The target is a DUF1801 domain-containing protein from the Terrabacteria group.

Target sequence: MAGGKPAVTPEHILTGHTPEIVDLANQLRGLVRAAAAELAETAYPVWHAIGYRHPAAGYVCGIFPYADHLKVYFEHGRFLPDPAGVLEGDGQQTRYVRIQDEDELAAKAPALADLVTAGIGFKN

Starting nanobody (VHH), numbered sequentially along the chain: QVQLQESGGGLVQPGGSLRLSCAASGSISSLDARGWYRQVPGKERELVATISFNGYTNFADSARGRFTISRGNAKNTVYLQMNNLKPEDTAVYYCWSLRMSSSSPSTWGQGTQVTVSS

Here is the predicted structure of the unmutated complex.
């Protein structure tokens, strides 16, 4: 039976963010899906994020919108190749790429696409 | 592994307030989602409130407007402030955490009883 609670969507996660952040988030969603069409996109309200899971590899990365920037977190980012030096953070294995505006997104887009692909290939 | 310890439960009259605390220890990640669920015996455990690591909150309809959730500065502690309590809020309240990971299950505290006199 259909009914009850509305489905949680990426648009729900983006509700309340500025148009600039919404636009950047949607560009990032496109970038991730273009890099790996097999990833399943899921909204995670408990994390306030849009996550991407691979059927075999599991959770790969997620887009986390903030008030004035976004972070793209990679579950195993510490172990991924990062020749462009775009990964930040000091977690045990998780790293992120920070995006504040369209210029920064354009500059980091090739590295982000490579990180998505590498994240799928990582097993543990 | 993360360990969660609740405190602050107890007996309160209708219209009263309680503040629950949940301290986390062990293998803590700054990226963990945190929150509170509650359970009345014989019923499903239900969400009360969650807070993401970047400060965004979610509430069950029954809690919205009466309860607030917050994270302590520099501490691995999460608080649930419950105001205008009603008899139907009587339940065991469980602190909850969820790691952003491929294979991590939810982590639960042992629970703290909240009883609103009827």
């Amino acid at each position: 039976m259909a009914g009850g609670k509305p489905a949680v969507t990426p648009e729900h996660i983006l509700t309340g963010h500025t148009p600039e952040i919404v636009d950047l988030a949607n560009q990032l969603r496109g970038l991730v899906r273009a890099a790996a069409a097999e990833l399943a996109e899921t909204a995670y309200p408990v994390w306030h994020a849009i996550g991407y899971r691979h059927p075999a590899a599991g959770y790969v990365c997620g887009i986390f919108p903030y008030a004035d920037h976004l972070k793209v977190y990679f579950e195993h980012g510490r172990f991924l190749p990062d020749p462009a030096g775009v990964l930040e953070g000091d977690g045990q294995q998780t790293r992120y790429v920070r995006i504040q505006d369209e210029d920064e997104l354009a500059a980091k887009a090739p590295a982000l696409a490579d990180l998505v692909t590498a994240g799928i290939g990582f097993k543990n | 592994q993360v360990q969660l310890q609740e405190s602050g439960g107890g007996l309160v009259q209708p219209g009263g307030s309680l503040r629950l605390s949940c301290a986390a220890s062990g293998s803590i990640s700054s990226l963990d989602a945190r929150g509170w669920y509650r359970q009345v015996p014989g019923k499903e455990r239900e969400l009360v409130a969650t807070i993401s690591f970047n400060g965004y909150t979610n509430f069950a309809d029954s809690a919205r407007g009466r309860f607030t959730i917050s994270r302590g500065n520099a501490k691995n502690t999460v608080y649930l402030q419950m105001n205008n309590l009603k008899p139907e809020d009587t339940a065991v309240y469980y602190c909850w955490s969820l790691r952003m990971s491929s294979s991590s299950p939810s982590t639960w505290g042992q629970g703290t009883q909240v009883t609103v006199s009827s």

Every structure and binding outcome described here is a computational prediction, not a measurement.

## Round 1: Y56Q

With Y56Q in CDR2, predicted binding is far weaker. The tyrosine rests against the target's H48, whereas the glutamine variant cannot be placed reliably on the target at all. A plausible reading is that the histidine needs a broad ring beside it, which a flexible amide cannot supply. The starting sequence remains the working design.

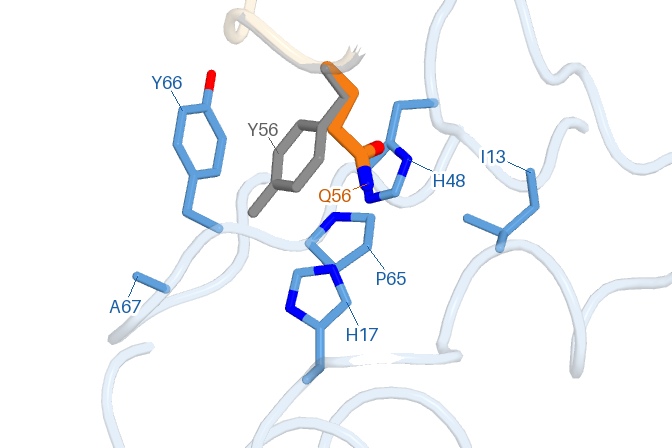
Y56Q overlaid on the earlier pose near target H48 and Y66, with the old side chain gray, the new one orange and target residues blue. These views use one predicted model apiece and draw its polar contacts as dashes; some don't hold up in repeat predictions, and the text doesn't count them.

## Round 2: N54T

The CDR2 swap N54T improves the modelled interface. Asparagine lies against target Y66, while threonine meets target F64 and Y73, and its methyl group probably suits those rings.

The whole binder also shifts, so the gain may not be purely local. Its L31 trades target Y73 for Y59 and E75, and its F53 reaches target W47. Meanwhile, binder A33 leaves target V46, and binder L98 loses a backbone hydrogen bond to W47. T54 joins the working design.

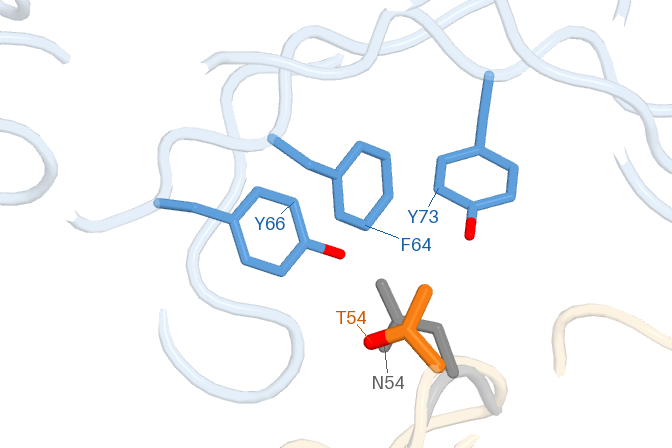
N54T beside target F64, Y66 and Y73, with the old binder overlaid on the new pose.

## Round 3: T54D

At the same position, T54D makes predicted binding weaker. Aspartate gives up target F64 and Y73 and instead touches Y66, forming a hydrogen bond with it. That bond apparently does not repay the lost packing and the cost of putting a charge against an aromatic surface. T54 stays.

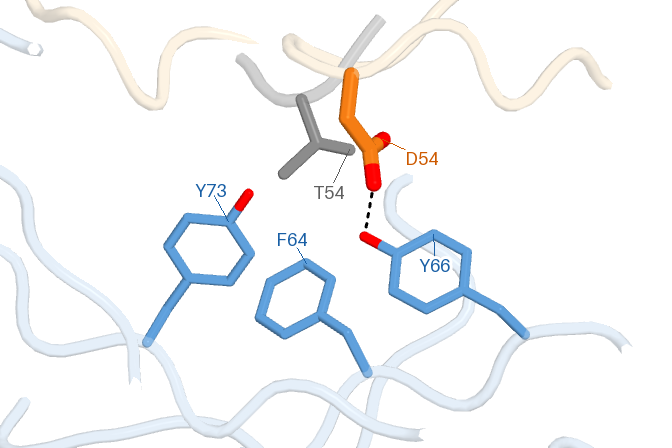
T54D among target F64, Y66 and Y73.

## Round 4: R99K

R99K, in CDR3, leaves predicted binding about the same. Arginine and lysine both only graze target W47 and both carry a positive charge, so little changes from the target's side. The working design keeps R99.

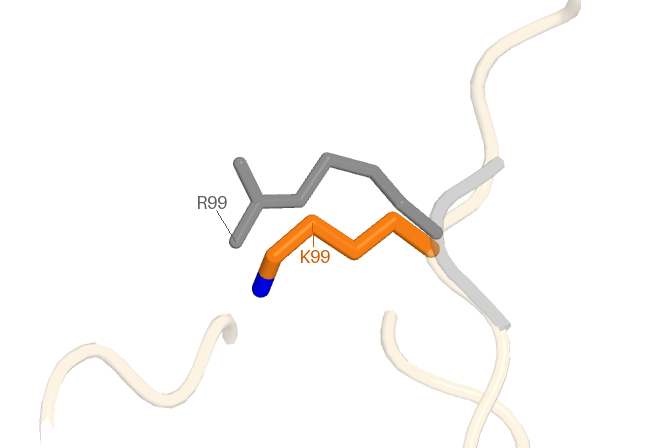
R99K, with no target residue near enough to be drawn.

## Round 5: M100F

The modelled interface deteriorates with M100F in CDR3. Methionine nestles against target Y44, W47 and Y59, and its backbone forms a hydrogen bond to Y44. Phenylalanine reaches the same rings but loses that bond. A rigid ring may fit this cluster less easily than an aliphatic chain, pushing the backbone out of position. M100 is retained.

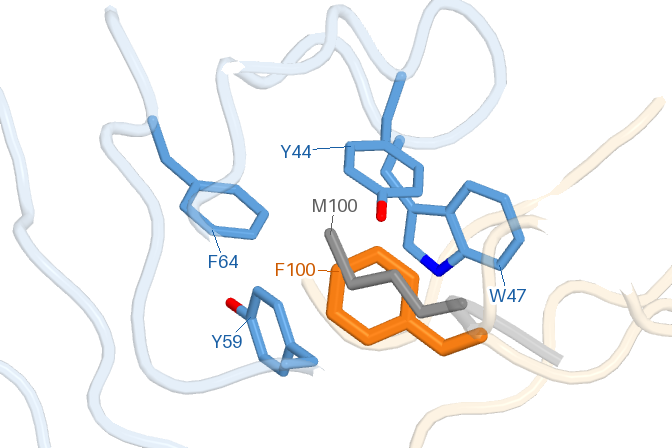
M100F with target Y44, W47, Y59 and F64.

## Round 6: S52A

Back in CDR2, S52A gives stronger predicted binding. Both residues sit against target W47, so the contacts alone do not explain the gain. One possibility is that the serine hydroxyl sheds water beside the indole without finding a new partner, a cost that alanine avoids. A52 is carried forward.

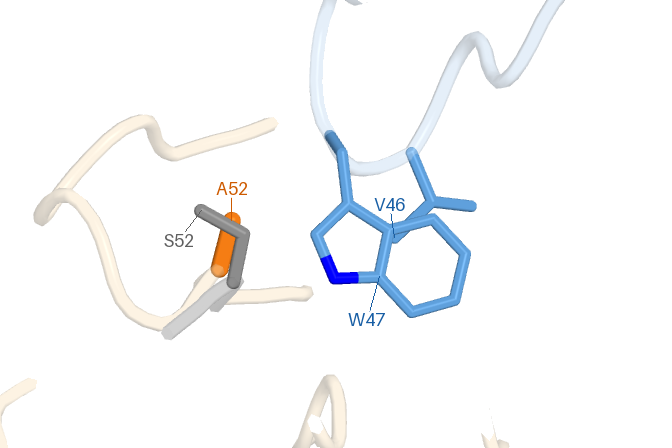
S52A next to target V46 and W47.

## Round 7: S30D

With S30D in CDR1, the modelled interface improves. Serine only brushes target Q93 and T94. Aspartate settles against G91, Q92 and T94 in that target loop and forms hydrogen bonds to the backbone of Q92, Q93 and T94. A carboxylate is well suited to gathering consecutive backbone NH groups, which probably turns a loose edge into an anchor.

Elsewhere, binder N58 gains a hydrogen bond to the backbone of target V46, and binder M100 reaches target F64. Binder T54 and W96 lose touch with target Y73 and V46, respectively. The working design takes D30.

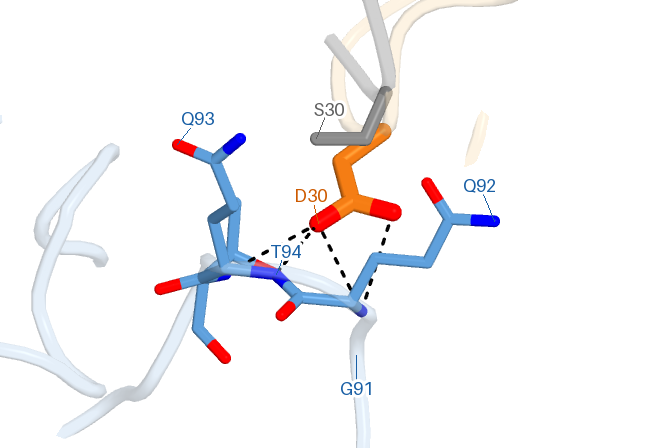
S30D at the target loop of G91, Q92, Q93 and T94.

## Round 8: S101D

Predicted binding is essentially unchanged by S101D in CDR3. Either residue bonds to target R53 through its backbone, an interaction that needs no particular side chain. Aspartate also puts a negative charge near target E75, though the positive R53 may offset the repulsion. S101 stays.

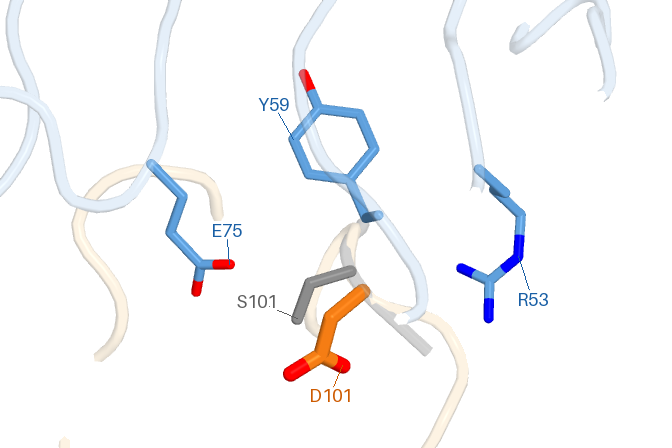
S101D near target R53, Y59 and E75.

## Round 9: P105A

Farther along CDR3, P105A makes no real difference to the modelled interface. Neither residue has a lasting contact with the target, and the proline's stiffness does not seem necessary for positioning the loop. The swap is not kept.

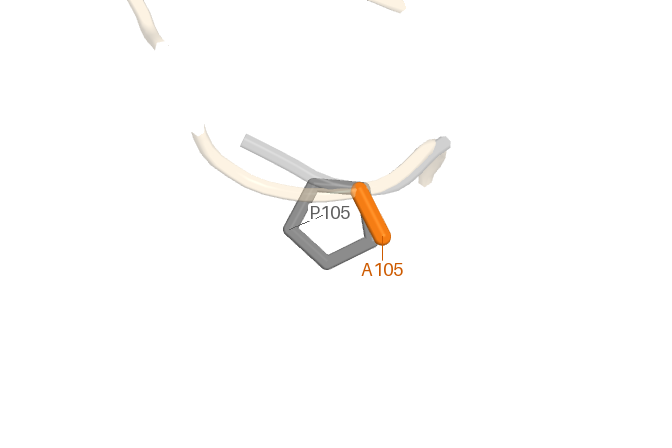
P105A, with no target residue within drawing range.

## Round 10: D30S, T54N, M100L and S104T

Together, D30S, T54N, M100L and S104T make predicted binding much weaker. Serine at binder position 30 loses the hydrogen bonds to the target loop and only skims T94. N54 still touches target F64, while L100 keeps target Y44, W47 and Y59 but drops F64. Position 104 has no stable contact either way. In addition, binder N58 loses its bond to target V46, and binder Y56 picks up target W47.

Undoing the helpful swaps of rounds 2 and 7 is a likely explanation, but this round cannot separate the individual effects. The working design is unchanged.

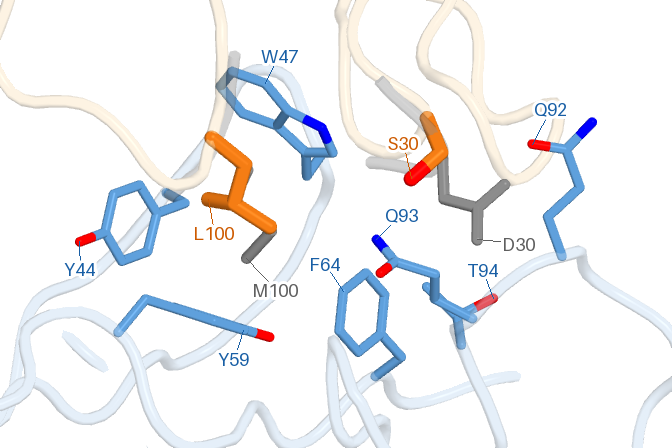
M100L and D30S with target Y44, W47, Y59, F64 and Q92 to T94.

## Round 11: D30L, D32Y, A33M and S101D

The CDR1 swaps D30L, D32Y and A33M come with S101D in CDR3, and the modelled interface deteriorates sharply. No dependable pose emerges, so there are no new contacts to read.

Leucine cannot make the side-chain hydrogen bonds that D30 offers the target loop. Binder D32 and A33 both lie near target W47, where larger residues could cause crowding. S101D alone is neutral, which points toward the CDR1 swaps without singling one out. None is kept.

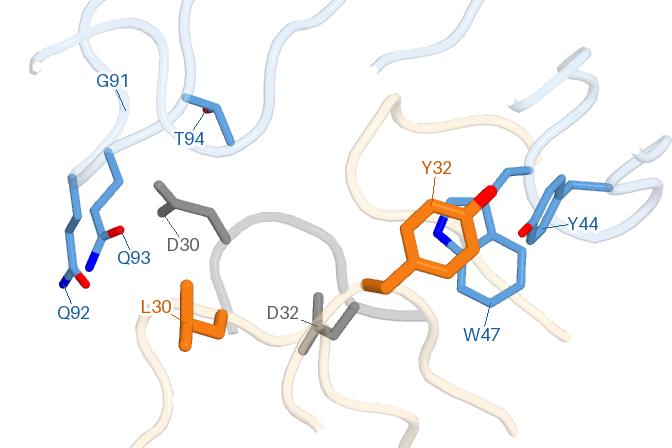
D30L and D32Y overlaid on the earlier pose, with target Y44, W47 and G91 to T94.

## Round 12: D30G, L31V, F53P and S101T

Combining D30G, L31V, F53P and S101T leaves predicted binding far weaker. Glycine loses the hold on the target loop, retaining just a faint touch on T94. V31 keeps the backbone hydrogen bond to target W47 but moves from target Y59, E75 and T94 to F64 and Y73. P53 still meets target W47 and F64 but misses Y73, and T101 preserves the backbone bond to target R53.

The binder also repositions: its A33 meets target V46, its T54 meets target H48 and Y66, and its N58 loses the bond to V46. Removing both the carboxylate and an aromatic ring plausibly outweighs the new contacts, though no single swap can be blamed. The set is discarded.

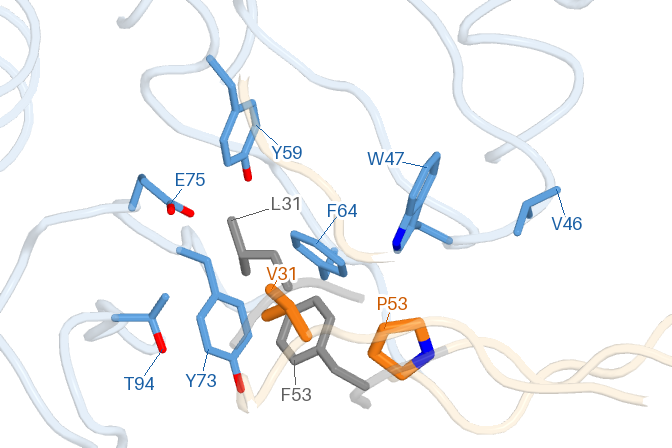
L31V and F53P with target W47, Y59, F64, Y73, E75 and T94.

## Round 13: T54Y

Predicted binding is weaker with T54Y in CDR2. Threonine now touches only target F64, whereas tyrosine spans W47, F64 and Y66 and forms a hydrogen bond to the W47 backbone. However, binder N58 loses its bond to target V46, and binder M100 comes away from F64. The large ring may win its own contacts at the expense of the surrounding fit. T54 remains.

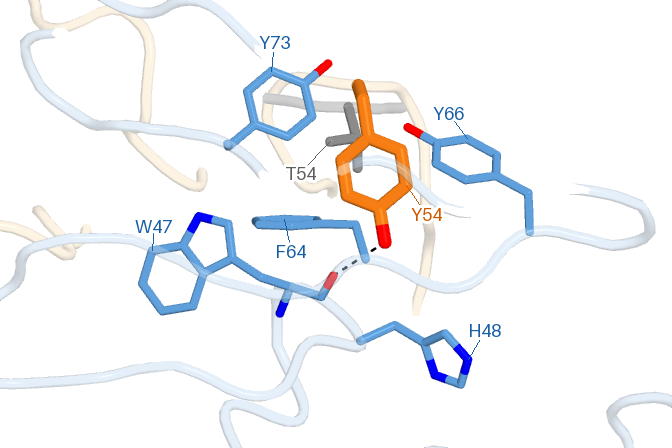
T54Y among target W47, H48, F64, Y66 and Y73.

## Round 14: S103P

S103P in CDR3 leaves the modelled interface about as good as before. Serine makes a glancing contact with target R53, and proline has no persistent partner. The bond from binder N58 to target V46 disappears here too, suggesting that its loss alone costs little. The working design keeps S103.

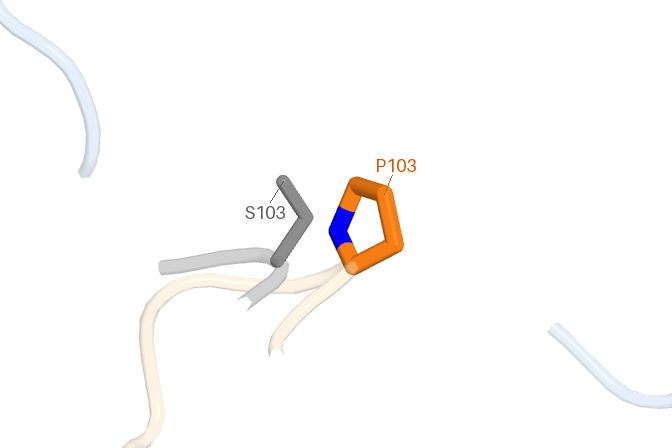
S103P, with no target residue close enough to appear.

## Round 15: Y56W

With Y56W in CDR2, predicted binding holds roughly level. Tryptophan lies against target H48 just as tyrosine does. Taken with the glutamine of round 1, this suggests that an aromatic face matters more than the exact ring or the tyrosine hydroxyl. Y56 is retained.

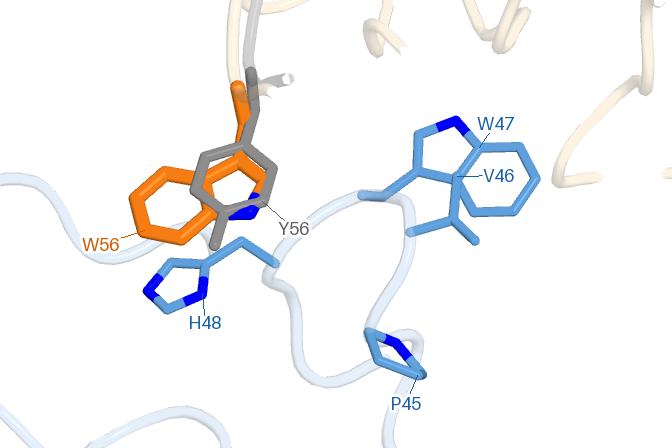
Y56W beside target P45, V46, W47 and H48.

## Round 16: D32S, N58Y, L98G and M100I

D32S in CDR1, N58Y in CDR2, and L98G and M100I in CDR3 jointly improve the modelled interface. At binder position 58, the hydrogen bond to the backbone of target V46 gives way to a ring lying against P45 and V46. I100 keeps target Y44, W47 and Y59 but not F64. G98 gives up most of leucine's contact with W47, and position 32 only grazes that residue before and after.

Tyrosine on a proline and valine surface is an attractive explanation, but no variant tests it alone, so the credit belongs to the group. All four swaps enter the working design.

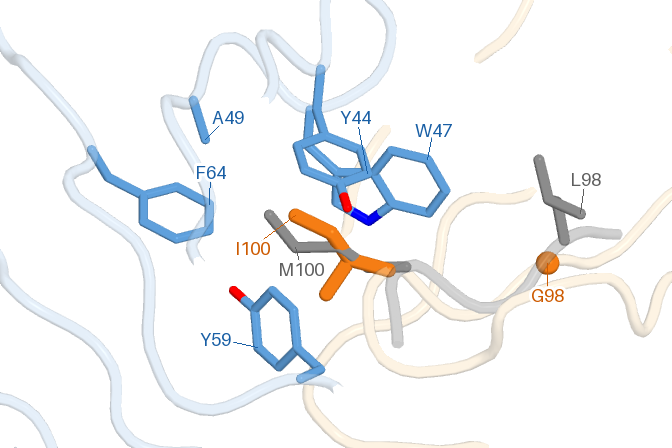
M100I and L98G with target Y44, W47, A49, Y59 and F64.

## Round 17: G98R

G98R in CDR3 brings no appreciable change in predicted binding. Where glycine hardly reaches target W47, arginine lies against it and adds a hydrogen bond from its own backbone. Binder T54, W96 and I100 also gain contacts with target Y66, W47 and F64, respectively.

In exchange, binder L31 leaves target E75, binder F53 leaves W47, and binder S101 loses its backbone bond to target R53. The gains and losses appear to cancel, and G98 stays.

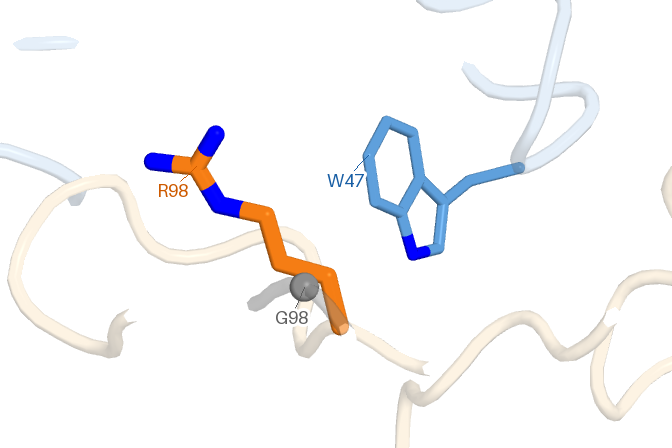
G98R next to target W47.

## Round 18: I100L

After I100L in CDR3, the modelled interface is about equally favorable. Both isomers sit against target Y44, W47 and Y59, so this site seems indifferent to where the side chain branches. Binder S32 and S102 gain backbone hydrogen bonds to target W47 and E75, respectively, while binder S101 loses its contact with Y59 and its bond to E75. I100 is kept.

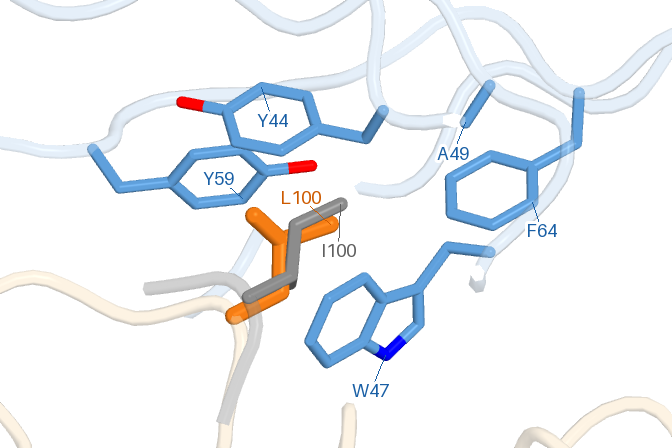
I100L with target Y44, W47, A49, Y59 and F64.

## What the predictions favor

The best design overall is the one from round 16, carrying S30D, D32S, S52A, N54T, N58Y, L98G and M100I. Its interface is modelled with confidence, and its predicted binding is far stronger than that of the starting nanobody.

Final sequence: QVQLQESGGGLVQPGGSLRLSCAASGSISDLSARGWYRQVPGKERELVATIAFTGYTYFADSARGRFTISRGNAKNTVYLQMNNLKPEDTAVYYCWSGRISSSSPSTWGQGTQVTVSS

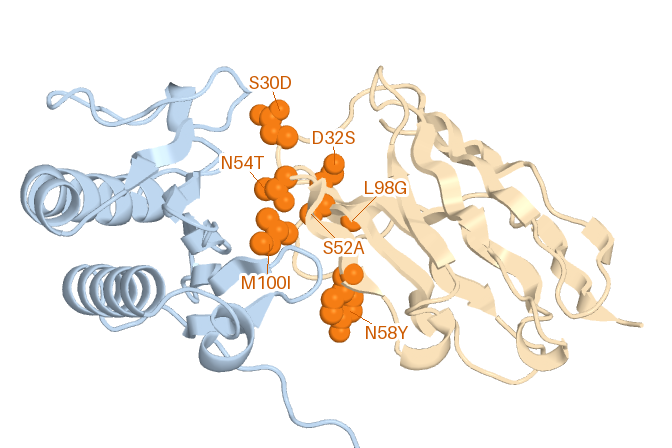
The whole final complex, with the target pale blue, the binder pale orange and side chains that differ from the start as orange spheres.

The predictions favor a binder that covers the target's aromatic surface around W47 with closely fitting, mostly nonpolar side chains. Binder L31, A33, A52, F53 and I100 surround that tryptophan, with F53 extending to target F64 and Y73. Alanine is preferred to serine at binder position 52. At 54, compact threonine does better than asparagine, aspartate or tyrosine. Position 100 appears to want an aliphatic chain, since isoleucine and leucine are comparable and phenylalanine falls behind methionine.

Around this core, the models favor aspartate at binder position 30 to hold the backbone of target Q92 to T94, and an aromatic ring at 56 against target H48. Binder Y58 covers target P45 and V46, with T50 and W96 also on V46, although none of these is tested alone. Binder positions 98, 99, 101, 103 and 105 tolerate the single swaps tried but gain nothing from them.

The changes to avoid, on these predictions, are removing the carboxylate at 30 or the ring at 56, putting a negative charge or a large ring at 54, and placing phenylalanine at 100. Adding bulk across CDR1 and replacing L31 and F53 also look risky, though those swaps appear only in combinations that remove D30 as well.